Shaping a nanobody against NrdH-redoxin

The starting design is a nanobody (VHH) that lies against its target, NrdH-redoxin, using all three CDR loops and part of its framework.

Target sequence: MPAPRLTLLGKPGCHLCDDARAVVLEVAGERGLELEERDILQDPELLDRYAEEIPVLLIDDRVHTIWRVDPERLRRALDEREASA

Starting nanobody: EVQLVESGGGLVQPGGSLTLSCAASGFTFIPEYMAWYRQAPGKKRELVAGIDIGGNTKYMDSVKGRFTISRDNAKNSVYLQMNSLRAEDTAVYYCATIEPDTTPLGGGPVFSLWGQGTLVTVSS

All structures and outcomes here are computed, and none has been confirmed by experiment. Residues are numbered sequentially along each chain, without an antibody numbering scheme.

In the binder's CDR3, Pro104 and Leu105 cover a hydrophobic patch formed by target Leu9, Tyr50, Leu58 and Val63, while binder Thr102 pairs its backbone with that of target Val63. Binder Tyr33 and Phe111 rest on target Ile66 and Trp67, and binder Glu32, Lys44 and Asp101 form salt bridges with target Arg73, Asp48 and Arg62, respectively. Each step mutates the template, meaning the best binder design so far, and is judged against it.

Step 1 is Pro104Met in CDR3. The proline touches target Tyr50, Leu58 and Val63, and its backbone hydrogen-bonds to that tyrosine. As modeled, the mutation appears to impair binding. Methionine lies against target Arg62 instead, and the backbone pairing with target Val63 slips from binder Thr102 to Thr103. Leaving the hydrophobic patch probably explains the loss.

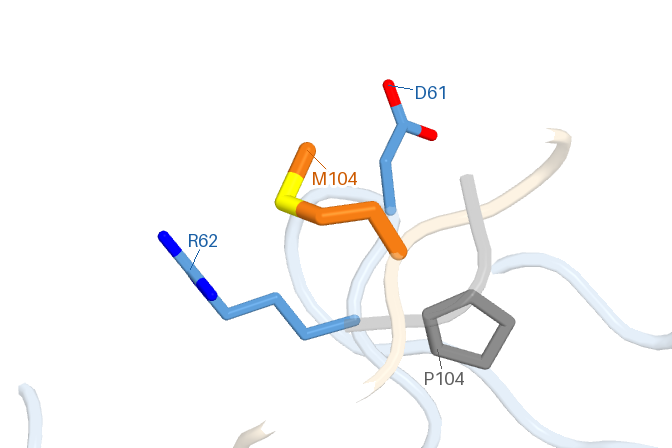
Pro104Met near target Asp61 and Arg62, with the earlier binder overlaid on the new pose, the old side chain gray, the new one orange and target residues blue. Each close-up shows one of several predicted models, with close polar atoms joined by dashes; a bond that most other predictions lack is treated as absent in the text.

Step 2, Glu32Arg, reverses the charge of the CDR1 residue paired with target Arg73. The mutant is predicted to bind far less avidly than the template. Two arginines now sit together, and binder Tyr37 and Lys44 lose their bonds to target Glu53 and Asp48. Repulsion may be disturbing the wider interface.

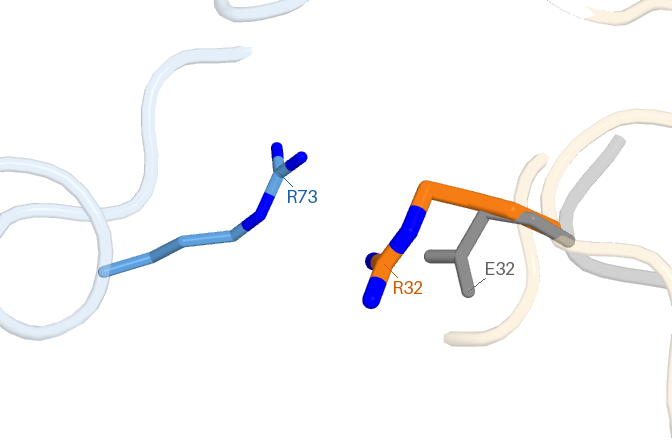
Glu32Arg beside target Arg73, with the earlier binder overlaid on the new pose.

Step 3 is Asn56Phe in CDR2, where the asparagine only grazes target Arg68. If it were made, binding would be expected to improve, and it enters the template. The ring nestles against target Leu16, Trp67 and Arg68. Burying this surface apparently outweighs losses elsewhere, which include hydrogen bonds from binder Tyr33 and Thr57.

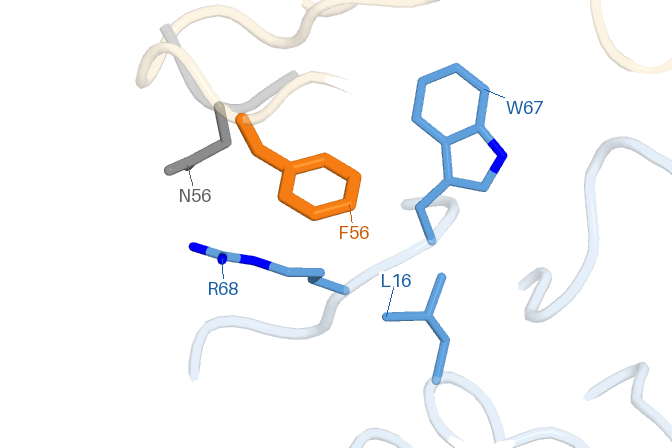
Asn56Phe with target Leu16, Trp67 and Arg68.

Step 4, Leu105Thr, replaces a CDR3 leucine resting on target Leu9 and Leu58. Predicted binding worsens. Threonine meets target Arg62 instead, and being shorter and more polar, it is probably a poor cover for the two leucines.

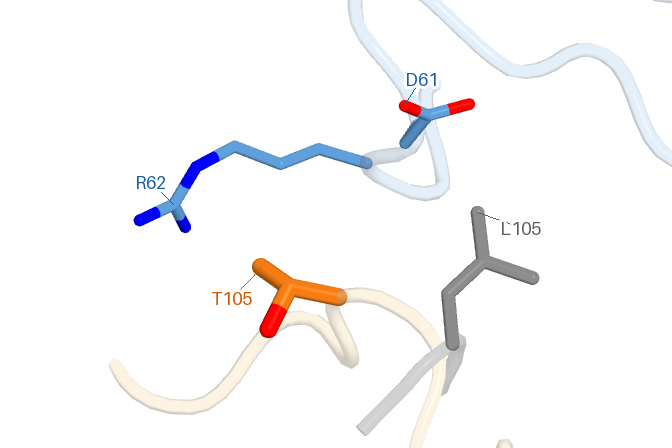
Leu105Thr near target Asp61 and Arg62, with the earlier binder superimposed.

Step 5 is Tyr33His in CDR1. The tyrosine lies on target Thr65, Ile66 and Trp67 and hydrogen-bonds to the isoleucine's backbone. The modeled interaction is reinforced, so Tyr33His joins Asn56Phe in the template. Histidine keeps the same contacts. A smaller ring may fit more comfortably, but the contacts themselves do not explain the gain.

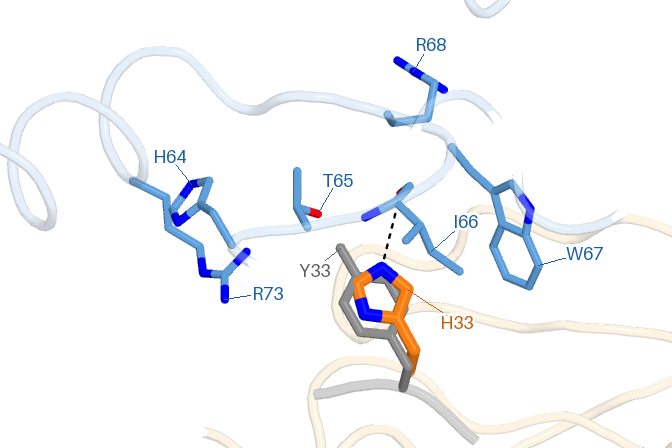
Tyr33His among target residues including Thr65, Ile66 and Trp67.

Step 6, Gly108Arg, adds a side chain to a CDR3 residue whose backbone hydrogen-bonds to target Tyr50. The variant is predicted to be about as good a binder as the template and is not kept. The backbone bond survives, and the arginine finds no new partner.

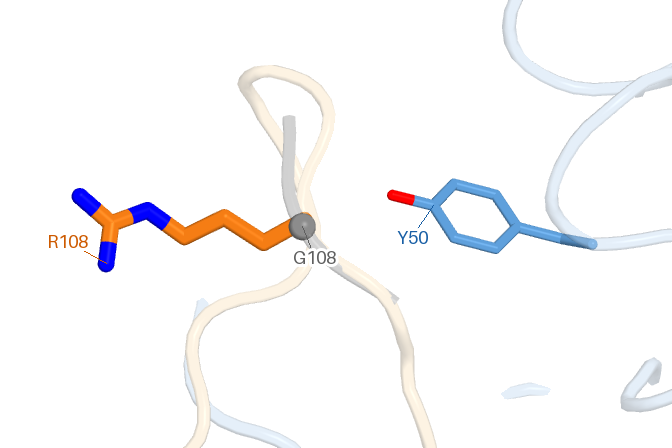
Gly108Arg beside target Tyr50.

Step 7 tries Gly108Asn at that same contact with target Tyr50. In the model it appears to leave binding essentially unaffected, and glycine stays. Again only the backbone bond is made, which suggests that the side chain matters little here.

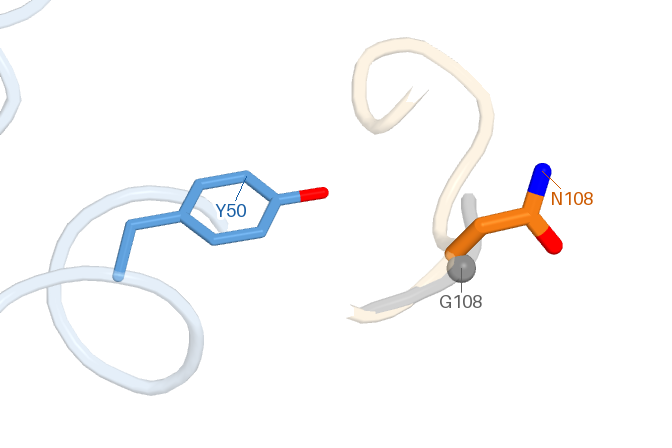
Gly108Asn beside target Tyr50.

Step 8, Gly107Tyr, alters the neighboring glycine, whose backbone hydrogen-bonds to target Arg49. The mutant is expected to bind less avidly than the template. Tyrosine reaches target Leu9, Leu46 and Tyr50 and hydrogen-bonds to target Arg38. However, binder Ile98 leaves target Val63, binder Thr102 loses its backbone pairing there, and binder Asp101 loses its salt bridge. The new contacts seem to cost more elsewhere in CDR3 than they return.

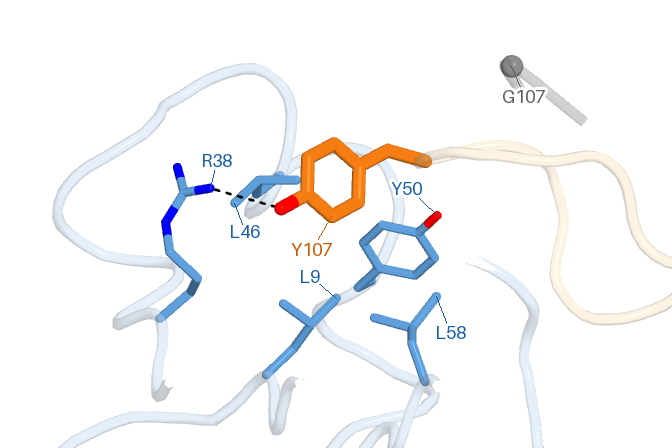
Gly107Tyr with target Leu9, Arg38, Leu46 and Tyr50, with the earlier binder superimposed.

Step 9 is Asp52Tyr in CDR2, where the aspartate just brushes target Arg68. If it were made, binding would be expected to suffer badly. The tyrosine leans on that arginine, while binder Asp101 loses its salt bridge to target Arg62. The ring may crowd the site, though these modest contact changes hardly account for so large a drop.

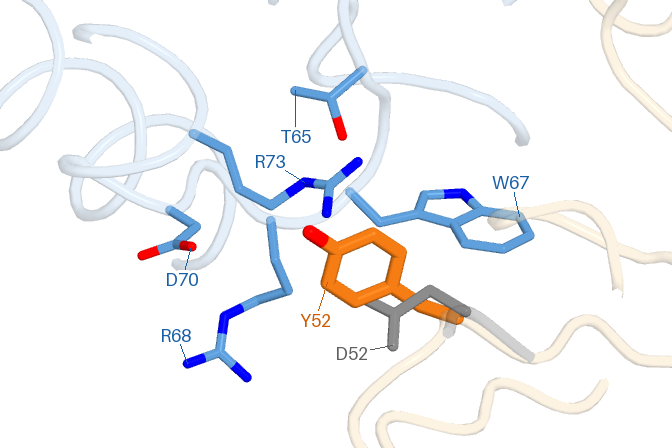
Asp52Tyr among target residues including Trp67, Arg68 and Asp70.

Step 10 repeats Leu105Thr, now on the template carrying His33, with the leucine still on target Leu9 and Leu58. Computed binding worsens again. Threonine loses both contacts and only skims target Asp61, supporting the idea that this patch needs a nonpolar cover.

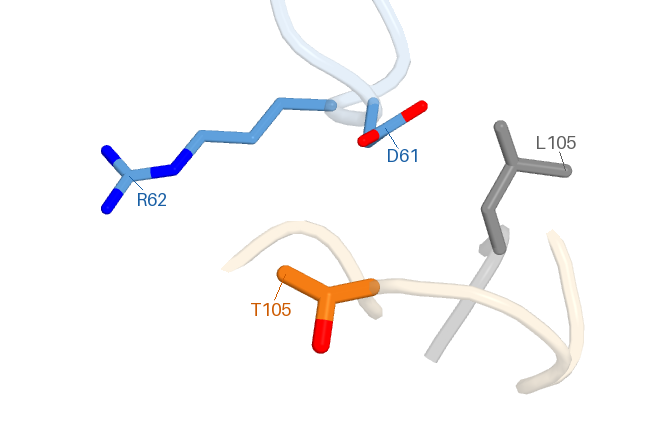
Leu105Thr near target Asp61 and Arg62, with the earlier binder overlaid on the new pose.

Step 11, Glu32Lys, returns to the glutamate that pairs with target Arg73. The modeled interaction is essentially undisturbed, and glutamate stays. Lysine makes no lasting contact with the target, so the salt bridge looks dispensable. The trouble with arginine, on an earlier template, was more likely that its positive charge stayed close to target Arg73.

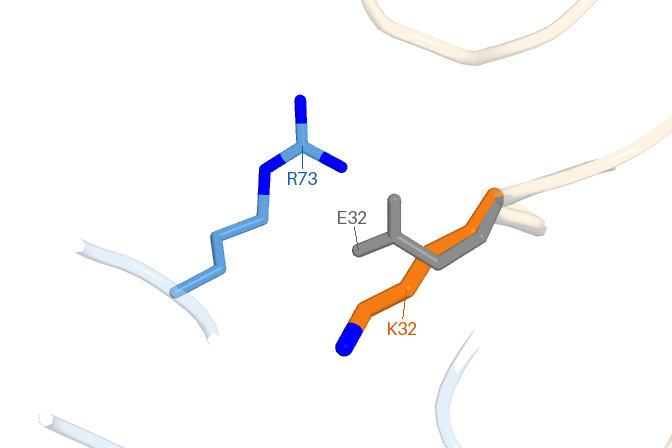
Glu32Lys with target Arg73.

Step 12 is Pro104Leu, replacing the proline on target Tyr50, Leu58 and Val63. The variant is predicted to be a better binder than the template and takes its place. Unlike methionine, leucine stays on all three residues, and it trades the backbone bond to target Tyr50 for one to the backbone of target Asp61. Binder Thr103 also bonds to that backbone, and binder Leu105 moves from the target's leucines onto the same aspartate. Leucine probably fills the patch while supplying the backbone NH that proline lacks.

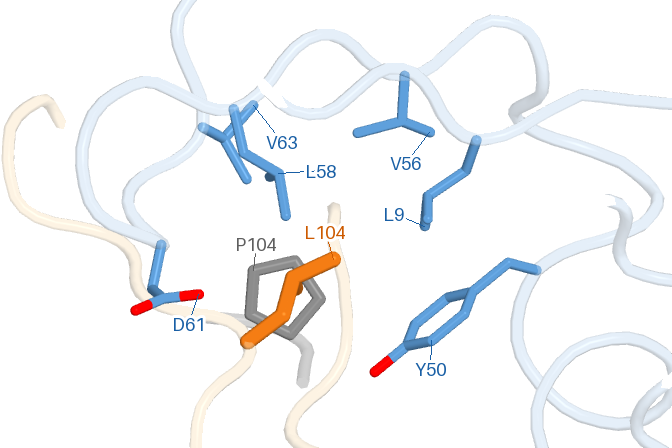
Pro104Leu among target residues including Tyr50, Leu58, Asp61 and Val63.

Step 13, Gly107Met, changes a glycine that now only grazes target Arg49 and Tyr50. As modeled, it appears to impair binding. Methionine engages them no further, and binder Ile98 again leaves target Val63. With both replacements faring worse, the loop may depend on glycine's small size or flexibility here.

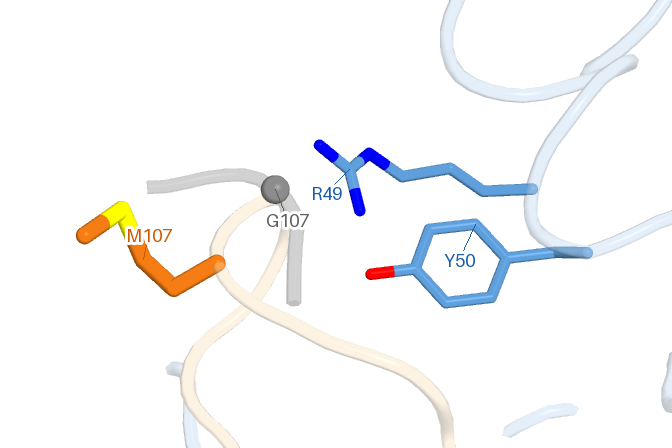
Gly107Met near target Arg49 and Tyr50.

Step 14 is Leu105Val, at a leucine that now rests on target Asp61. The mutant is predicted to bind much as the template does and is not adopted. Valine keeps the contact. Position 105 may be less demanding now that it has left the hydrophobic patch, although valine is also less polar than the threonine tried before.

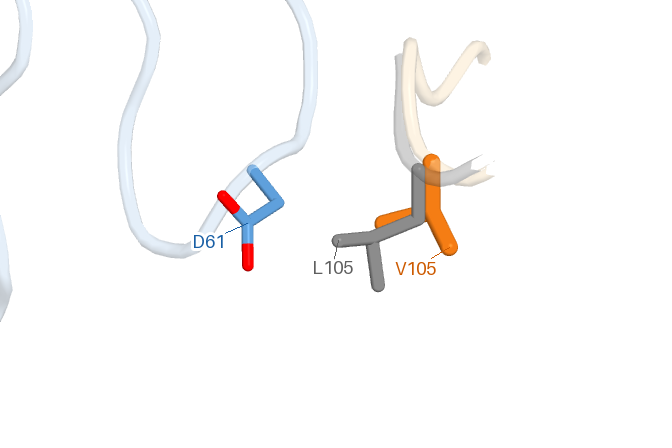
Leu105Val beside target Asp61.

Step 15, Glu32Tyr, puts a neutral ring in place of the salt-bridge partner of target Arg73. If it were made, binding would be expected to stay about the same, so the template stands. Tyrosine lies against the arginine without a charge pair, further evidence that the bridge is optional.

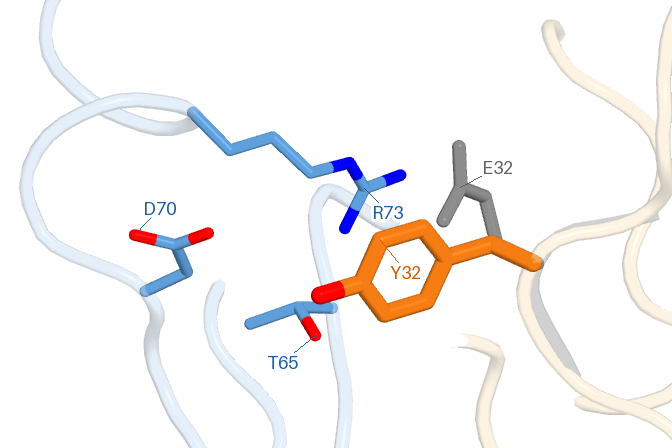
Glu32Tyr with target Thr65, Asp70 and Arg73.

Step 16 is Thr102Gln in CDR3, where threonine touches target Val63 and pairs with its backbone. Predicted binding holds, and threonine is retained. Glutamine preserves both contacts, as suits a position that seems to work mainly through its main chain.

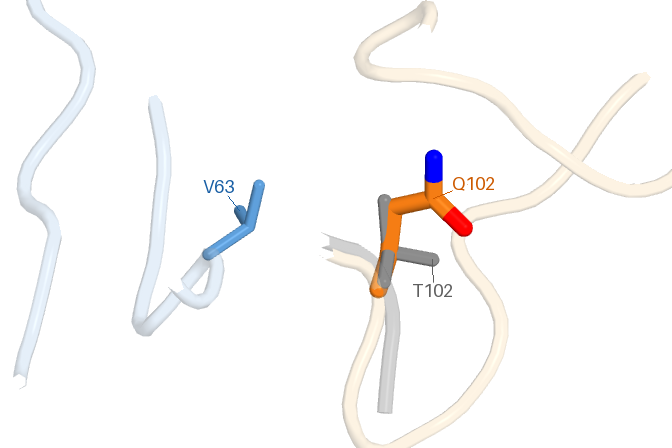
Thr102Gln beside target Val63.

Step 17, Leu104Asp, replaces the leucine on target Tyr50, Leu58 and Val63. The modeled interaction is undermined. Aspartate leaves the patch for a salt bridge with target Arg62, and the backbone pairing slips from binder Thr102 to Thr103, as it did with methionine. A new charge pair apparently cannot repay the lost hydrophobic packing and the shifted loop.

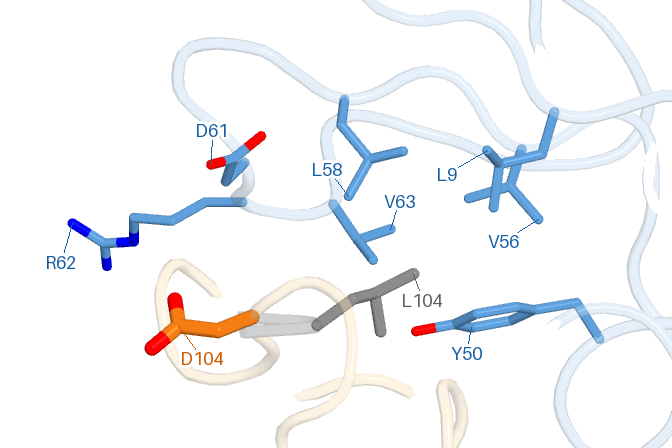
Leu104Asp among target residues including Tyr50, Leu58, Arg62 and Val63.

Step 18 is Gly50Leu in CDR2, where the glycine lies just within reach of target Trp67. The variant is predicted to be a far worse binder than the template. Leucine presses on the tryptophan, but binder His33 loses its own contact with it, and binder Lys58 and Val110 lose contacts with target Glu52 and Ile66. Glycine probably leaves the room that the tryptophan needs to settle into the binder.

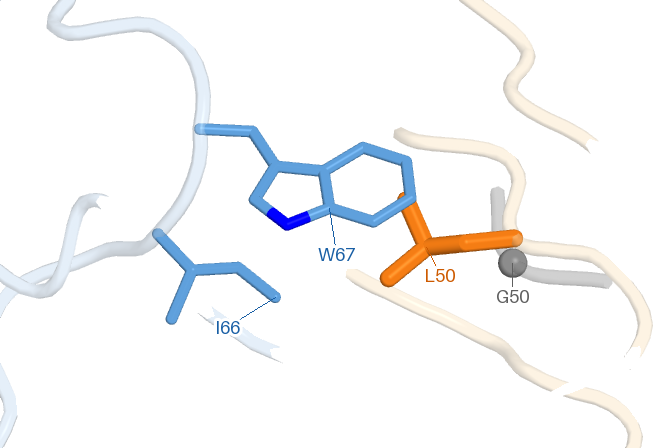
Gly50Leu with target Ile66 and Trp67.

Step 19, Leu104Tyr, again replaces the leucine on target Tyr50, Leu58 and Val63. In the model it appears to impair binding severely. Tyrosine stays on the patch and keeps the backbone bond to target Asp61, but touches target Leu9 in place of Val63. Binder Thr103 loses its bond to target Asp61, and binder Val110 leaves target Ile66. The ring may be too bulky to let the loop seat properly.

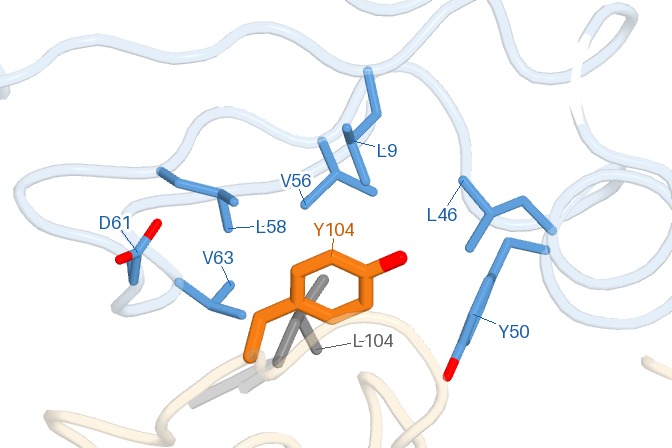
Leu104Tyr among target residues including Leu9, Tyr50, Leu58 and Asp61.

The best design overall is Tyr33His/Asn56Phe/Pro104Leu. It is predicted to bind far better than the starting nanobody, and its interface is modeled with confidence.

Final nanobody: EVQLVESGGGLVQPGGSLTLSCAASGFTFIPEHMAWYRQAPGKKRELVAGIDIGGFTKYMDSVKGRFTISRDNAKNSVYLQMNSLRAEDTAVYYCATIEPDTTLLGGGPVFSLWGQGTLVTVSS

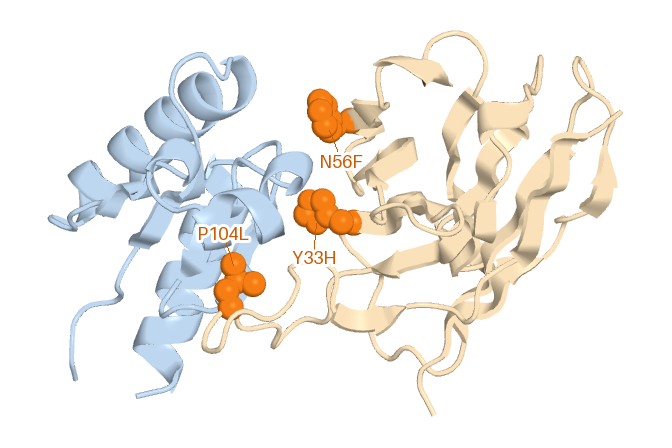
The whole final complex, with the target pale blue, the binder pale orange and the side chains that differ from the start as orange spheres.

The predictions favor a binder that covers two largely nonpolar areas of this target with side chains of the right size. At target Tyr50, Leu58 and Val63, they prefer leucine at binder position 104, supported by Ile98 and Val110 and by hydrogen bonds from CDR3 to the target backbone at Asp61 and Val63. Around target Ile66 and Trp67, they favor histidine at binder position 33 and phenylalanine at 56, alongside the unchanged Phe111, with glycine at 50 leaving room.

Binder positions 102 and 108 tolerate the replacements tried, provided the backbone bonds remain, and position 32 does not need its salt bridge. The predictions argue against arginine at binder position 32, added bulk at 50, 52 or 107, threonine at 105 while that residue covers the target's leucines, and methionine, aspartate or tyrosine at 104. Any new contact has to be weighed against those it displaces, especially along the target strand carrying Val63.